User: The target is the aliphatic sulfonates import ATP-binding protein SsuB from Anaerococcus.

Target sequence: MIEFKKVSKSYDKKVLHNLSFKIADGNSMGIFGKSGIGKTTILKLLLNLEKADQGFIETNFTNASVVFQENRLINEISALDNLKLIENDEQLLIDTLKRFGINDVNQKIYLLSGGMQRKVALARAYVFDGDILIMDEPFTGIDYASKIYLASTIKERFMDKSIIIVSHNTCDFELFDIKKDNILFL

Starting minibinder: MRGIRVLFGIVDLVQLPESMDDEDIDELVEAEARRVGERLPGLSRRARREARRELRRDFEDLQELLR

Predicted starting complex, target first:
């Protein structure tokens, strides 16, 4: 179970105020917001990358596959080489990258389109197969047909695990079968 | 595995130390940079420099969290 209990966080201004929610094991959740720092702050708190000013946070995972807002790729090496940092099976990586629409597996990241770079970040999360999947605006720059295919592929990989999606687009939640009752509206 | 590894879209939440000084950061960056080199032995100087920069950023963020 994941729980926020009356969590507050401020930087120069208040970002979260007395936020409470729970996620049961194996359940998925959406965090909806049109823009702003609140969505990213919840992710950082969840991942213990920030500390709450008030309240209590409980988590039950020891690692996570994370698709941050930034891709966090080494730009001077290829998609394949980026993934080789977390997985040794080169053929598995080539096959996975092709499933995610990356056929030019040896092209350096900075030469790929933004949408293709995003697909590499998604493939990395898939390959790592963490205890939980946490994604911040996962489909930025990705066409609709690709979103449907990738969401189905990712859901299958994480079918027995929680998926947490932060988005300003409720269609992303539908792609992962996240019902309105499991969406936190900021 | 010790600390949080945020590099490459992975967060590995292992028991955190009470603190990390700058020498601890240097040692962690060197250890991880060596592992990067072992996994990717043909890296250019430019790519190695980029990787070290990203590793240092991750460990410095963790250092700040622990303060």
């Amino acid at each position: 179970m994941i729980e926020f209990k009356k969590v507050s966080k401020s930087y120069d201004k208040k970002v979260l105020h007395n936020l409470s929610f729970k996620i049961a094991d194996g359940n998925s959740m959406g965090i909806f917001g049109k823009s702003g720092i609140g969505k990213t702050t919840i992710l950082k708190l969840l991942l213990n990358l920030e500390k709450a000013d008030q309240g209590f946070i409980e988590t039950n995972f020891t690692n996570a596959s994370v698709v941050f807002q930034e891709n966090r790729l080494i730009n001077e090496i290829s998609a394949l080489d980026n993934l080789k940092l977390i997985e040794n099976d080169e053929q598995l990586l080539i096959d996975t990258l092709k499933r995610f629409g990356i056929n030019d597996v040896n092209q350096k990241i900075y030469l790929l389109s933004g949408g293709m770079q995003r697909k590499v970040a998604l493939a990395r999360a898939y390959v790592f197969d963490g205890d939980i999947l946490i994604m911040d605006e996962p489909f930025t720059g990705i066409d609709y047909a690709s979103k449907i295919y990738l969401a189905s592929t990712i859901k299958e990989r994480f079918m027995d695990k929680s998926i947490i999606i932060v988005s300003h687009n409720t269609c992303d939640f539908e792609l992962f079968d996240i019902k309105k009752d499991n969406i936190l509206f900021l | 595995m010790r600390g949080i590894r945020v590099l490459f879209g992975i967060v590995d939440l292992v028991q955190l130390p009470e603190s990390m000084d700058d020498e601890d950061i240097d040692e962690l960056v060197e250890a991880e940079a060596r592992r990067v080199g072992e996994r990717l032995p043909g890296l250019s100087r430019r790519a190695r420099r980029e990787a070290r920069r990203e590793l240092r950023r991750d460990f410095e963020d963790l250092q700040e969290l622990l303060r």

All structures and binding effects here come from computation, not measurement.

The first round is A47Y, at a helix 2 alanine that grazes the target's E76 and I77. What happens?

Advisor: Predicted binding is sharply reduced, and the binder can no longer be placed reliably. A tyrosine may be too bulky this close to the target. The starting design remains the incumbent.

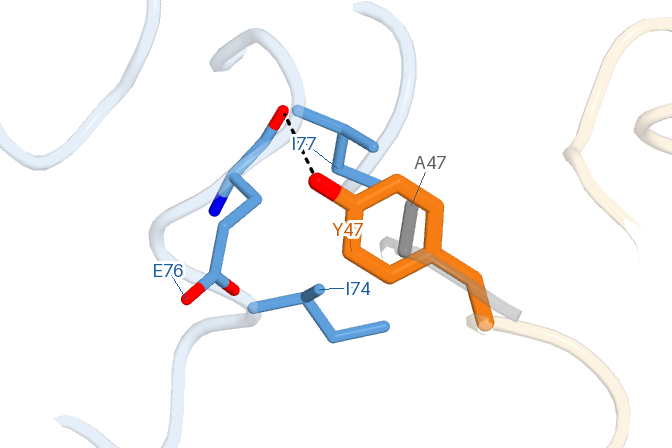
A47Y, with the old side chain gray, the new one orange, and target residues I74, E76 and I77 blue. The close-ups each come from a single predicted structure, whose polar contacts are dashed; only those that persist from model to model count as bonds in the text.

User: What about I10F with L43Q? I10, on strand 2, rests against the target's I86 and F128, while loop residue L43 just brushes target I77.

Advisor: The modelled interface deteriorates, so both are dropped. Q43 lies against target I77 and hydrogen-bonds to D81, but F10 keeps I86 while losing F128. The ring may fit this hydrophobic patch less well, though the two effects cannot be separated.

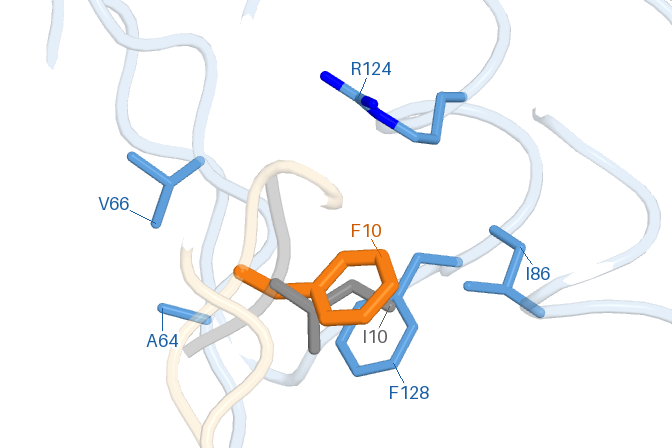
I10F beside target residues A64, V66, I86, R124 and F128.

User: A51, on helix 2, only skims the target's I74. How does A51V fare?

Advisor: It is predicted to improve binding and becomes the incumbent. V51 packs against target I74, so the larger hydrophobic side chain probably fills a gap that alanine leaves.

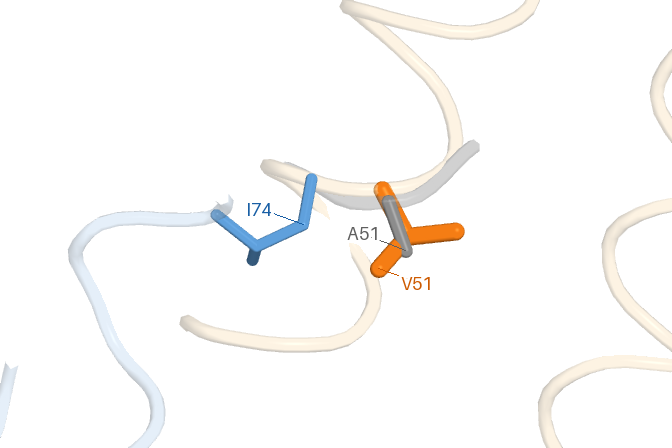
A51V beside target residue I74.

User: Next are I4Q, E50D and R67Q. The binder's I4 and R67 have no lasting contacts here. Its E50, on helix 2, lies along target I74, N75 and E76, hydrogen-bonding to the backbone of N75 and E76.

Advisor: This design is less likely to bind, by the model, and is discarded. D50 keeps the hydrogen bonds but stops packing against N75, while Q4 bonds to target T59 and touches F61. The binder shifts, pulling its V6 off target F68 and its F8 off L85 and R124. Those losses may outweigh the new backbone pairing of binder R5 with target T62 and A64.

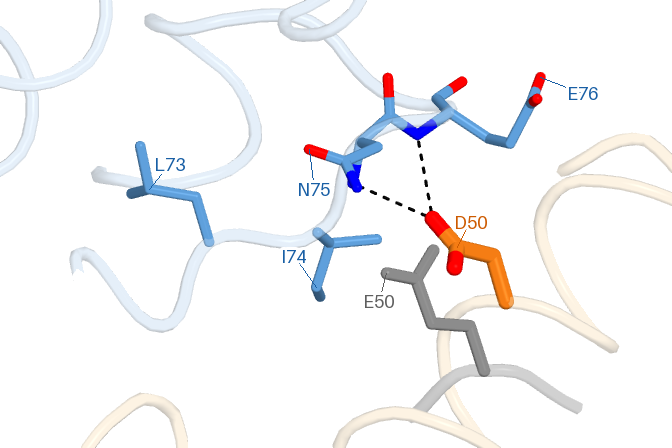
E50D with target residues L73, I74, N75 and E76.

User: How about L13H, M40 in place of L40 (L40M), and V51I? L13 on strand 2 grazes target T62, L40 in a loop contacts target D81, K84 and L85, and V51 meets target I74.

Advisor: The modelled interface improves, and all three enter the incumbent. H13 lies against target F61 and T62, bonding to the T62 backbone through both its own backbone and its side chain. M40 keeps D81 and L85, and I51 keeps I74. Binder I10 also gains target R124, and V11 gains F68. Histidine's polar ring plausibly secures the strand, but this round does not isolate it.

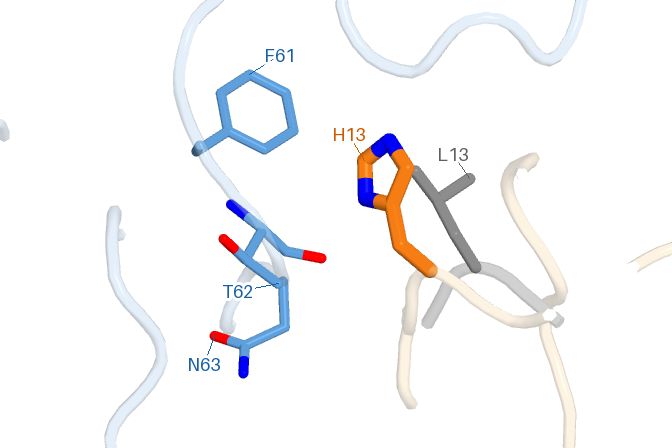
L13H near target residues F61, T62 and N63.

User: Now M40L, E50D and R67Q. M40 touches target D81 and L85, E50 holds the target's I74 to E76 loop, and R67 has no regular partner.

Advisor: Together they are predicted to impair binding severely, so the incumbent stays. L40 adds target K84, and Q67 remains free. D50 retains the backbone bonds but loses packing against N75, and binder I10 loses target R124. The shorter acid may seat the binder less well, although the blame cannot be assigned here.

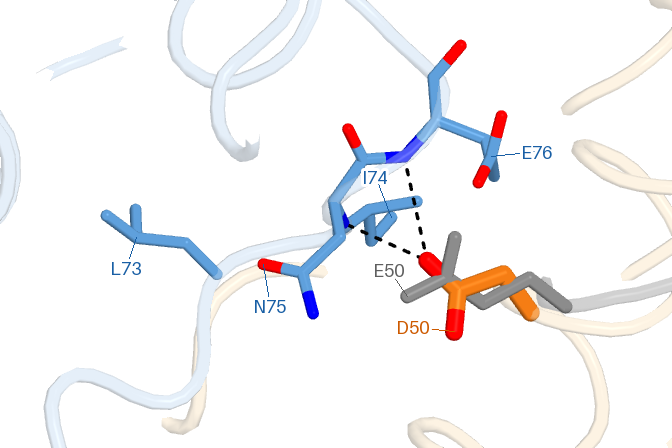
E50D against the target loop of L73, I74, N75 and E76.

User: Loop residue F8 nestles against target I74 and L85, with a backbone hydrogen bond to R124. What does F8W do?

Advisor: Predicted binding falls steeply, and the mutation is rejected. The binder moves, placing W8 against target L49 and F68, and its I10 leaves target I86, R124 and F128. The larger ring seems to make the original seating less favorable.

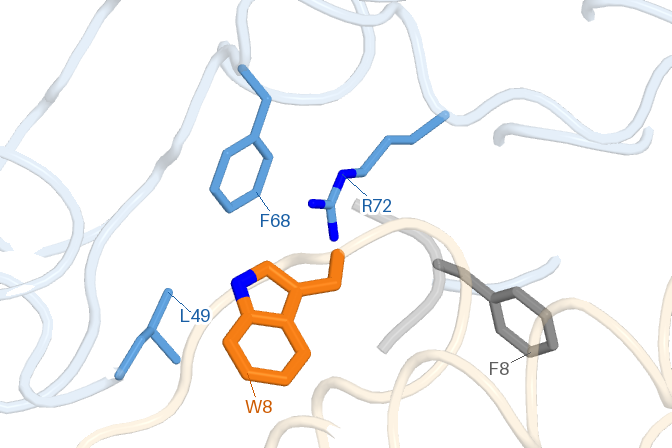
F8W, with the old binder laid onto the new pose, near target residues L49, F68 and R72.

User: What about M40L alone, at the methionine touching target D81 and L85?

Advisor: Predicted binding is essentially unchanged, and the incumbent keeps M40. L40 contacts target D81, K84 and L85, so either hydrophobic side chain appears to serve. That points to E50D or R67Q as the trouble in round six.

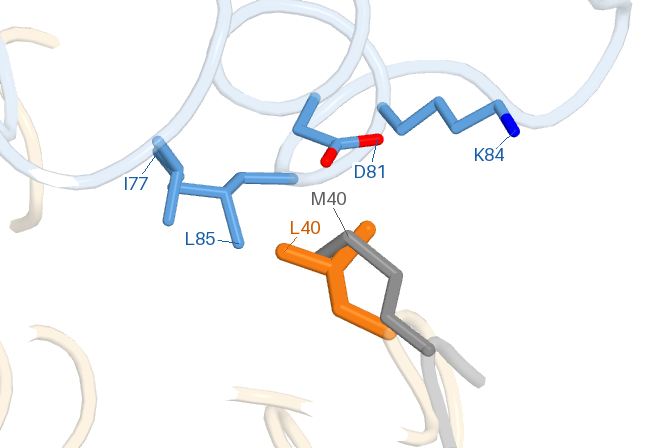
M40L among target residues I77, D81, K84 and L85.

User: And E50D alone? The glutamate bonds to the backbone of target N75 and E76, close to E76's own negative charge.

Advisor: The modelled interface deteriorates badly, so E50 stays. D50 remains beside target E76 but loses the hydrogen bonds and the packing against I74 and N75, and the binder shifts. Being one carbon shorter, aspartate probably fits the loop poorly while still suffering the repulsion.

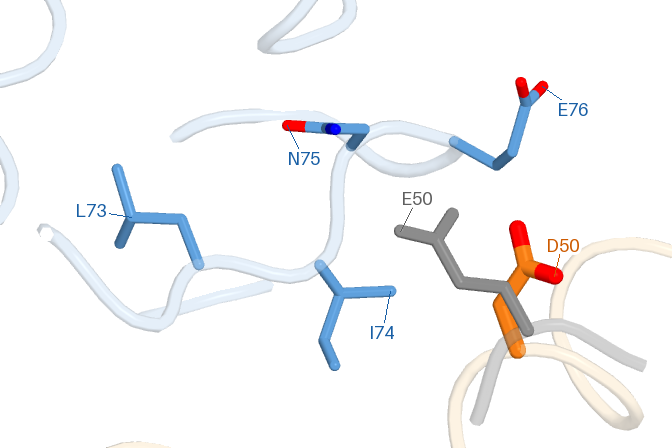
E50D beside target residues L73 through E76.

User: Suppose E50D comes with L62F. E50 grips that same target loop, while the binder's L62, on helix 2, makes no consistent contact.

Advisor: This pair is much less likely to bind, by the model, and is set aside. F62 finds no partner either. D50 bonds to the backbone of target E76 but not N75, and binder I10 and V11 lose target R124 and F68, respectively. The added ring apparently offers no compensation.

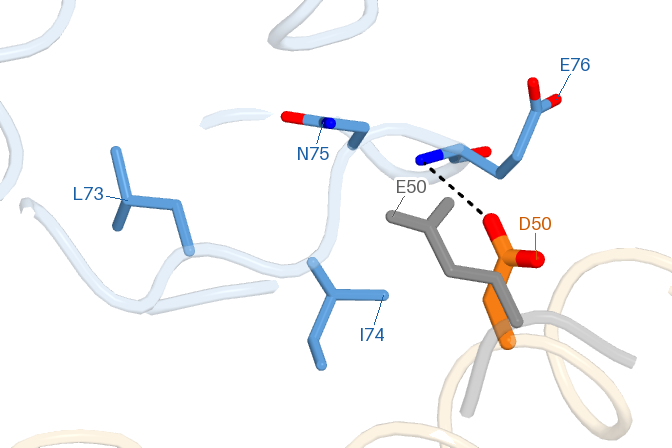
E50D and the target's L73, I74, N75 and E76.

User: E50K reverses the charge where the glutamate bonds to the loop backbone beside target E76. What is the result?

Advisor: It is predicted to diminish binding greatly, leaving the incumbent in place. K50 merely rests against E76, and the binder shifts, with its F8 losing target L85 and R124. A carboxylate can accept hydrogen bonds from backbone amides and lysine cannot, which likely matters more than complementing E76's charge.

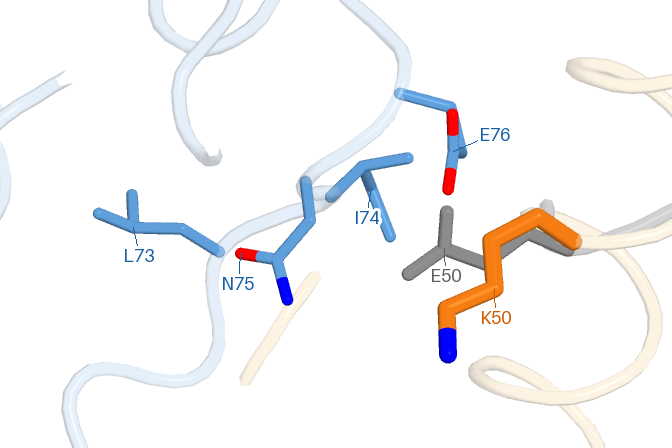
E50K near target residues L73, I74, N75 and E76.

User: Next come I10F, R46N and E50K. I10 contacts target I86, R124 and F128. On helix 2, R46 leans on target E76 and E50 bonds to that loop's backbone.

Advisor: Predicted binding is drastically reduced, and none is kept. No dependable arrangement emerges, so there are no contacts to interpret, though E50K alone already does great harm.

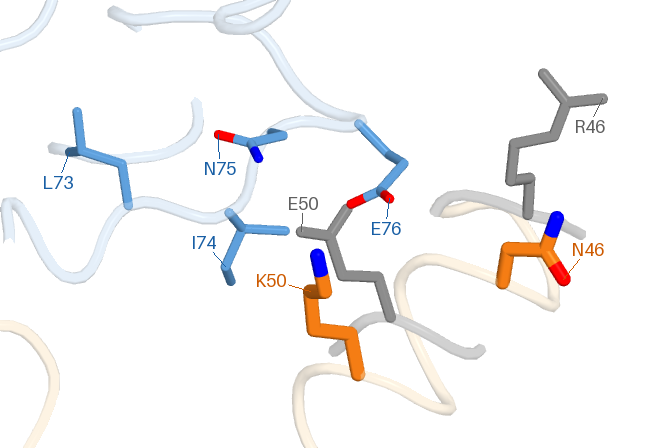
E50K and R46N with target residues L73, I74, N75 and E76.

User: What about I4F with R67D? In the incumbent, I4 on strand 1 touches target L47 and L49, and the terminal R67 has no stable contact.

Advisor: The pair is predicted to boost binding and is carried forward. F4 settles against target F61, which binder H13 stops touching, and D67 brushes target K51. Aromatic packing and a more suitable charge near that lysine could each help, but neither is tested alone.

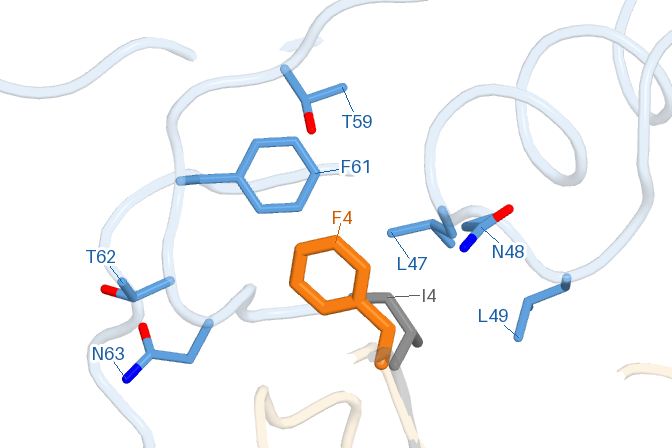
I4F among target residues L47, N48, L49, T59, F61, T62 and N63.

User: Now F4Q and M40L, where F4 meets target F61 and M40 meets target D81 and L85.

Advisor: The modelled interface deteriorates markedly, so the incumbent holds. Q4 only skims target L47, N48 and F61, while L40 adds K84. Binder I10 loses target R124, and V11 loses F68. Since M40L alone is neutral in round eight, losing the aromatic ring is the likelier cause.

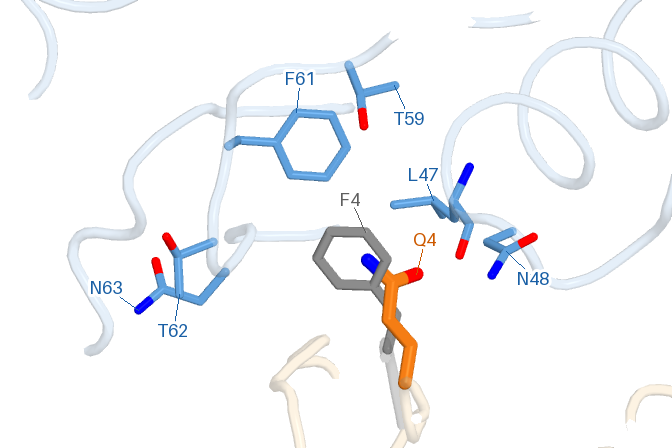
F4Q with target residues L47, N48, T59, F61, T62 and N63.

User: How do F4Q, F8W and I10S do together? F4 contacts target F61, F8 target I74 and L85, and I10 target I86, R124 and F128.

Advisor: By the model, the design is far less likely to bind, and it is dropped. Q4 touches target N48, and S10 retains only F128. W8 keeps the phenylalanine's contacts this time, so tryptophan can fit. Stripping hydrophobic surface from positions 4 and 10 may explain the decline.

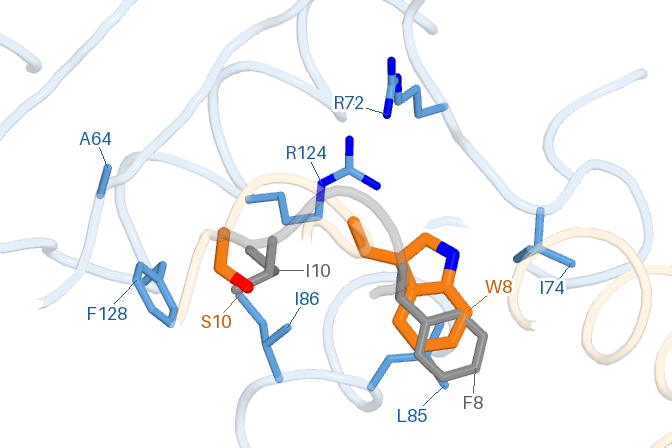
F8W and I10S amid target residues A64, R72, I74, L85, I86, R124 and F128.

User: What of R39E and D58N? R39, on helix 1, hydrogen-bonds to target N88 and the backbone of K84 and L85. D58, on helix 2, grazes target R72.

Advisor: Predicted binding is reduced, and neither is adopted. N58 still grazes R72, but E39 loses the hydrogen bonds and scarcely reaches N88. Arginine probably donates to backbone carbonyls at the end of the target helix, which glutamate cannot do.

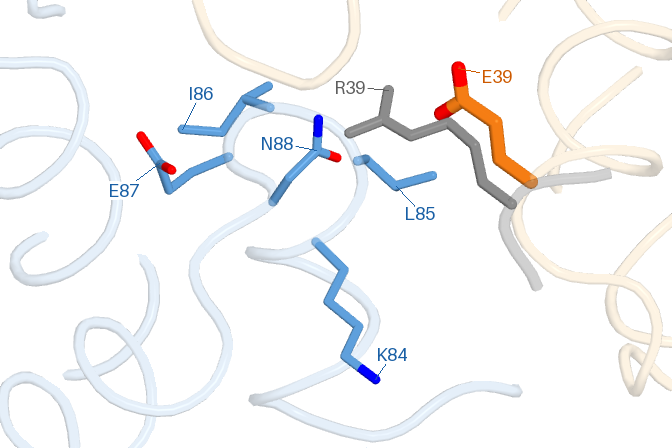
R39E beside target residues K84, L85, I86, E87 and N88.

User: Consider F8A, I10L and R39W. F8 sits against target I74 and L85, I10 against target I86, R124 and F128, and R39 bonds to target K84, L85 and N88.

Advisor: They are predicted to impair binding heavily, and the incumbent stands. A8 hardly reaches target I86, and L10 keeps only F128. W39 bonds to the backbone of target K84 and lies against N88, without arginine's other bonds. Thinner hydrophobic packing and lost hydrogen bonds may both contribute.

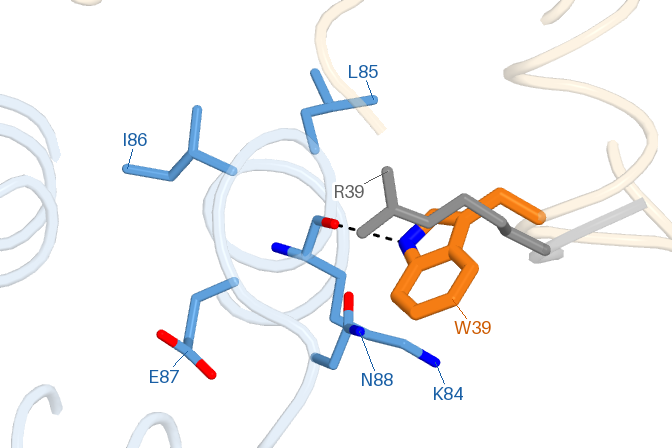
R39W near target residues K84 through N88.

User: What does E50D do in the present incumbent, where E50 still lies along target I74 to E76 and bonds to the backbone?

Advisor: Predicted binding is again greatly reduced. D50 sits by the like-charged target E76 without the hydrogen bonds, suggesting once more that glutamate's length matters. E50 is retained.

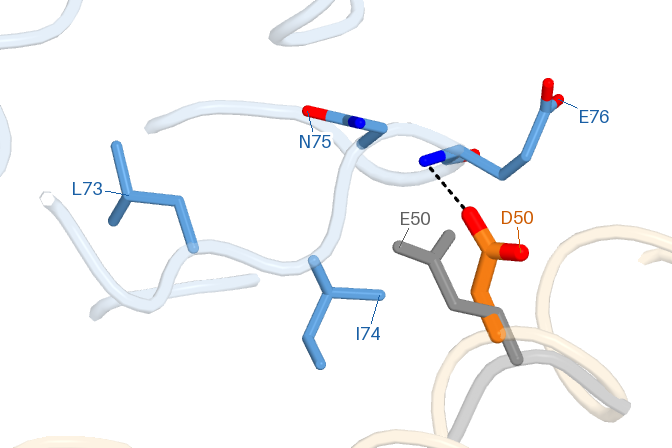
E50D alongside target residues L73, I74, N75 and E76.

User: Which design is best overall, and what does this target want from a binder?

Advisor: The best is the incumbent from round thirteen, carrying I4F, L13H, L40M, A51I and R67D. Its predicted binding is far better than the starting design's, and its interface is modelled with confidence.

Final sequence: MRGFRVLFGIVDHVQLPESMDDEDIDELVEAEARRVGERMPGLSRRARREIRRELRRDFEDLQELLD

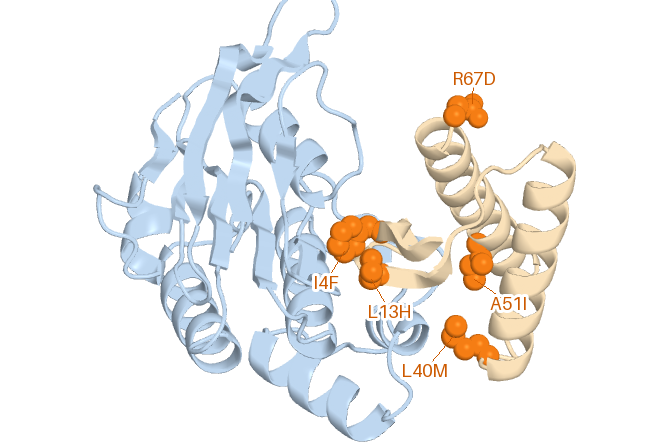
The whole final complex, with the target pale blue, the binder pale orange, and side chains that differ from the start as orange spheres.

The predictions favor broad hydrophobic contact from the binder's strands and the loop between them: F4 against target F61, V6 against L49 and F68, F8 against I74 and L85, and I10 against I86, R124 and F128. Binder V11 and H13 add backbone pairing with target A64 and T62. At binder position 51, a branched hydrophobic residue covers target I74 better than alanine, while position 40 accepts methionine or leucine.

They also favor long polar side chains that reach the target's backbone: glutamate at binder position 50 for N75 and E76, despite the nearby like charge, and arginine at 39 for K84 and L85.

Single mutations argue against aspartate or lysine at 50, tyrosine at 47 and tryptophan at 8. Less certainly, because the evidence comes from combined mutations, the predictions also disfavor glutamine at 4 and replacing I10 or R39.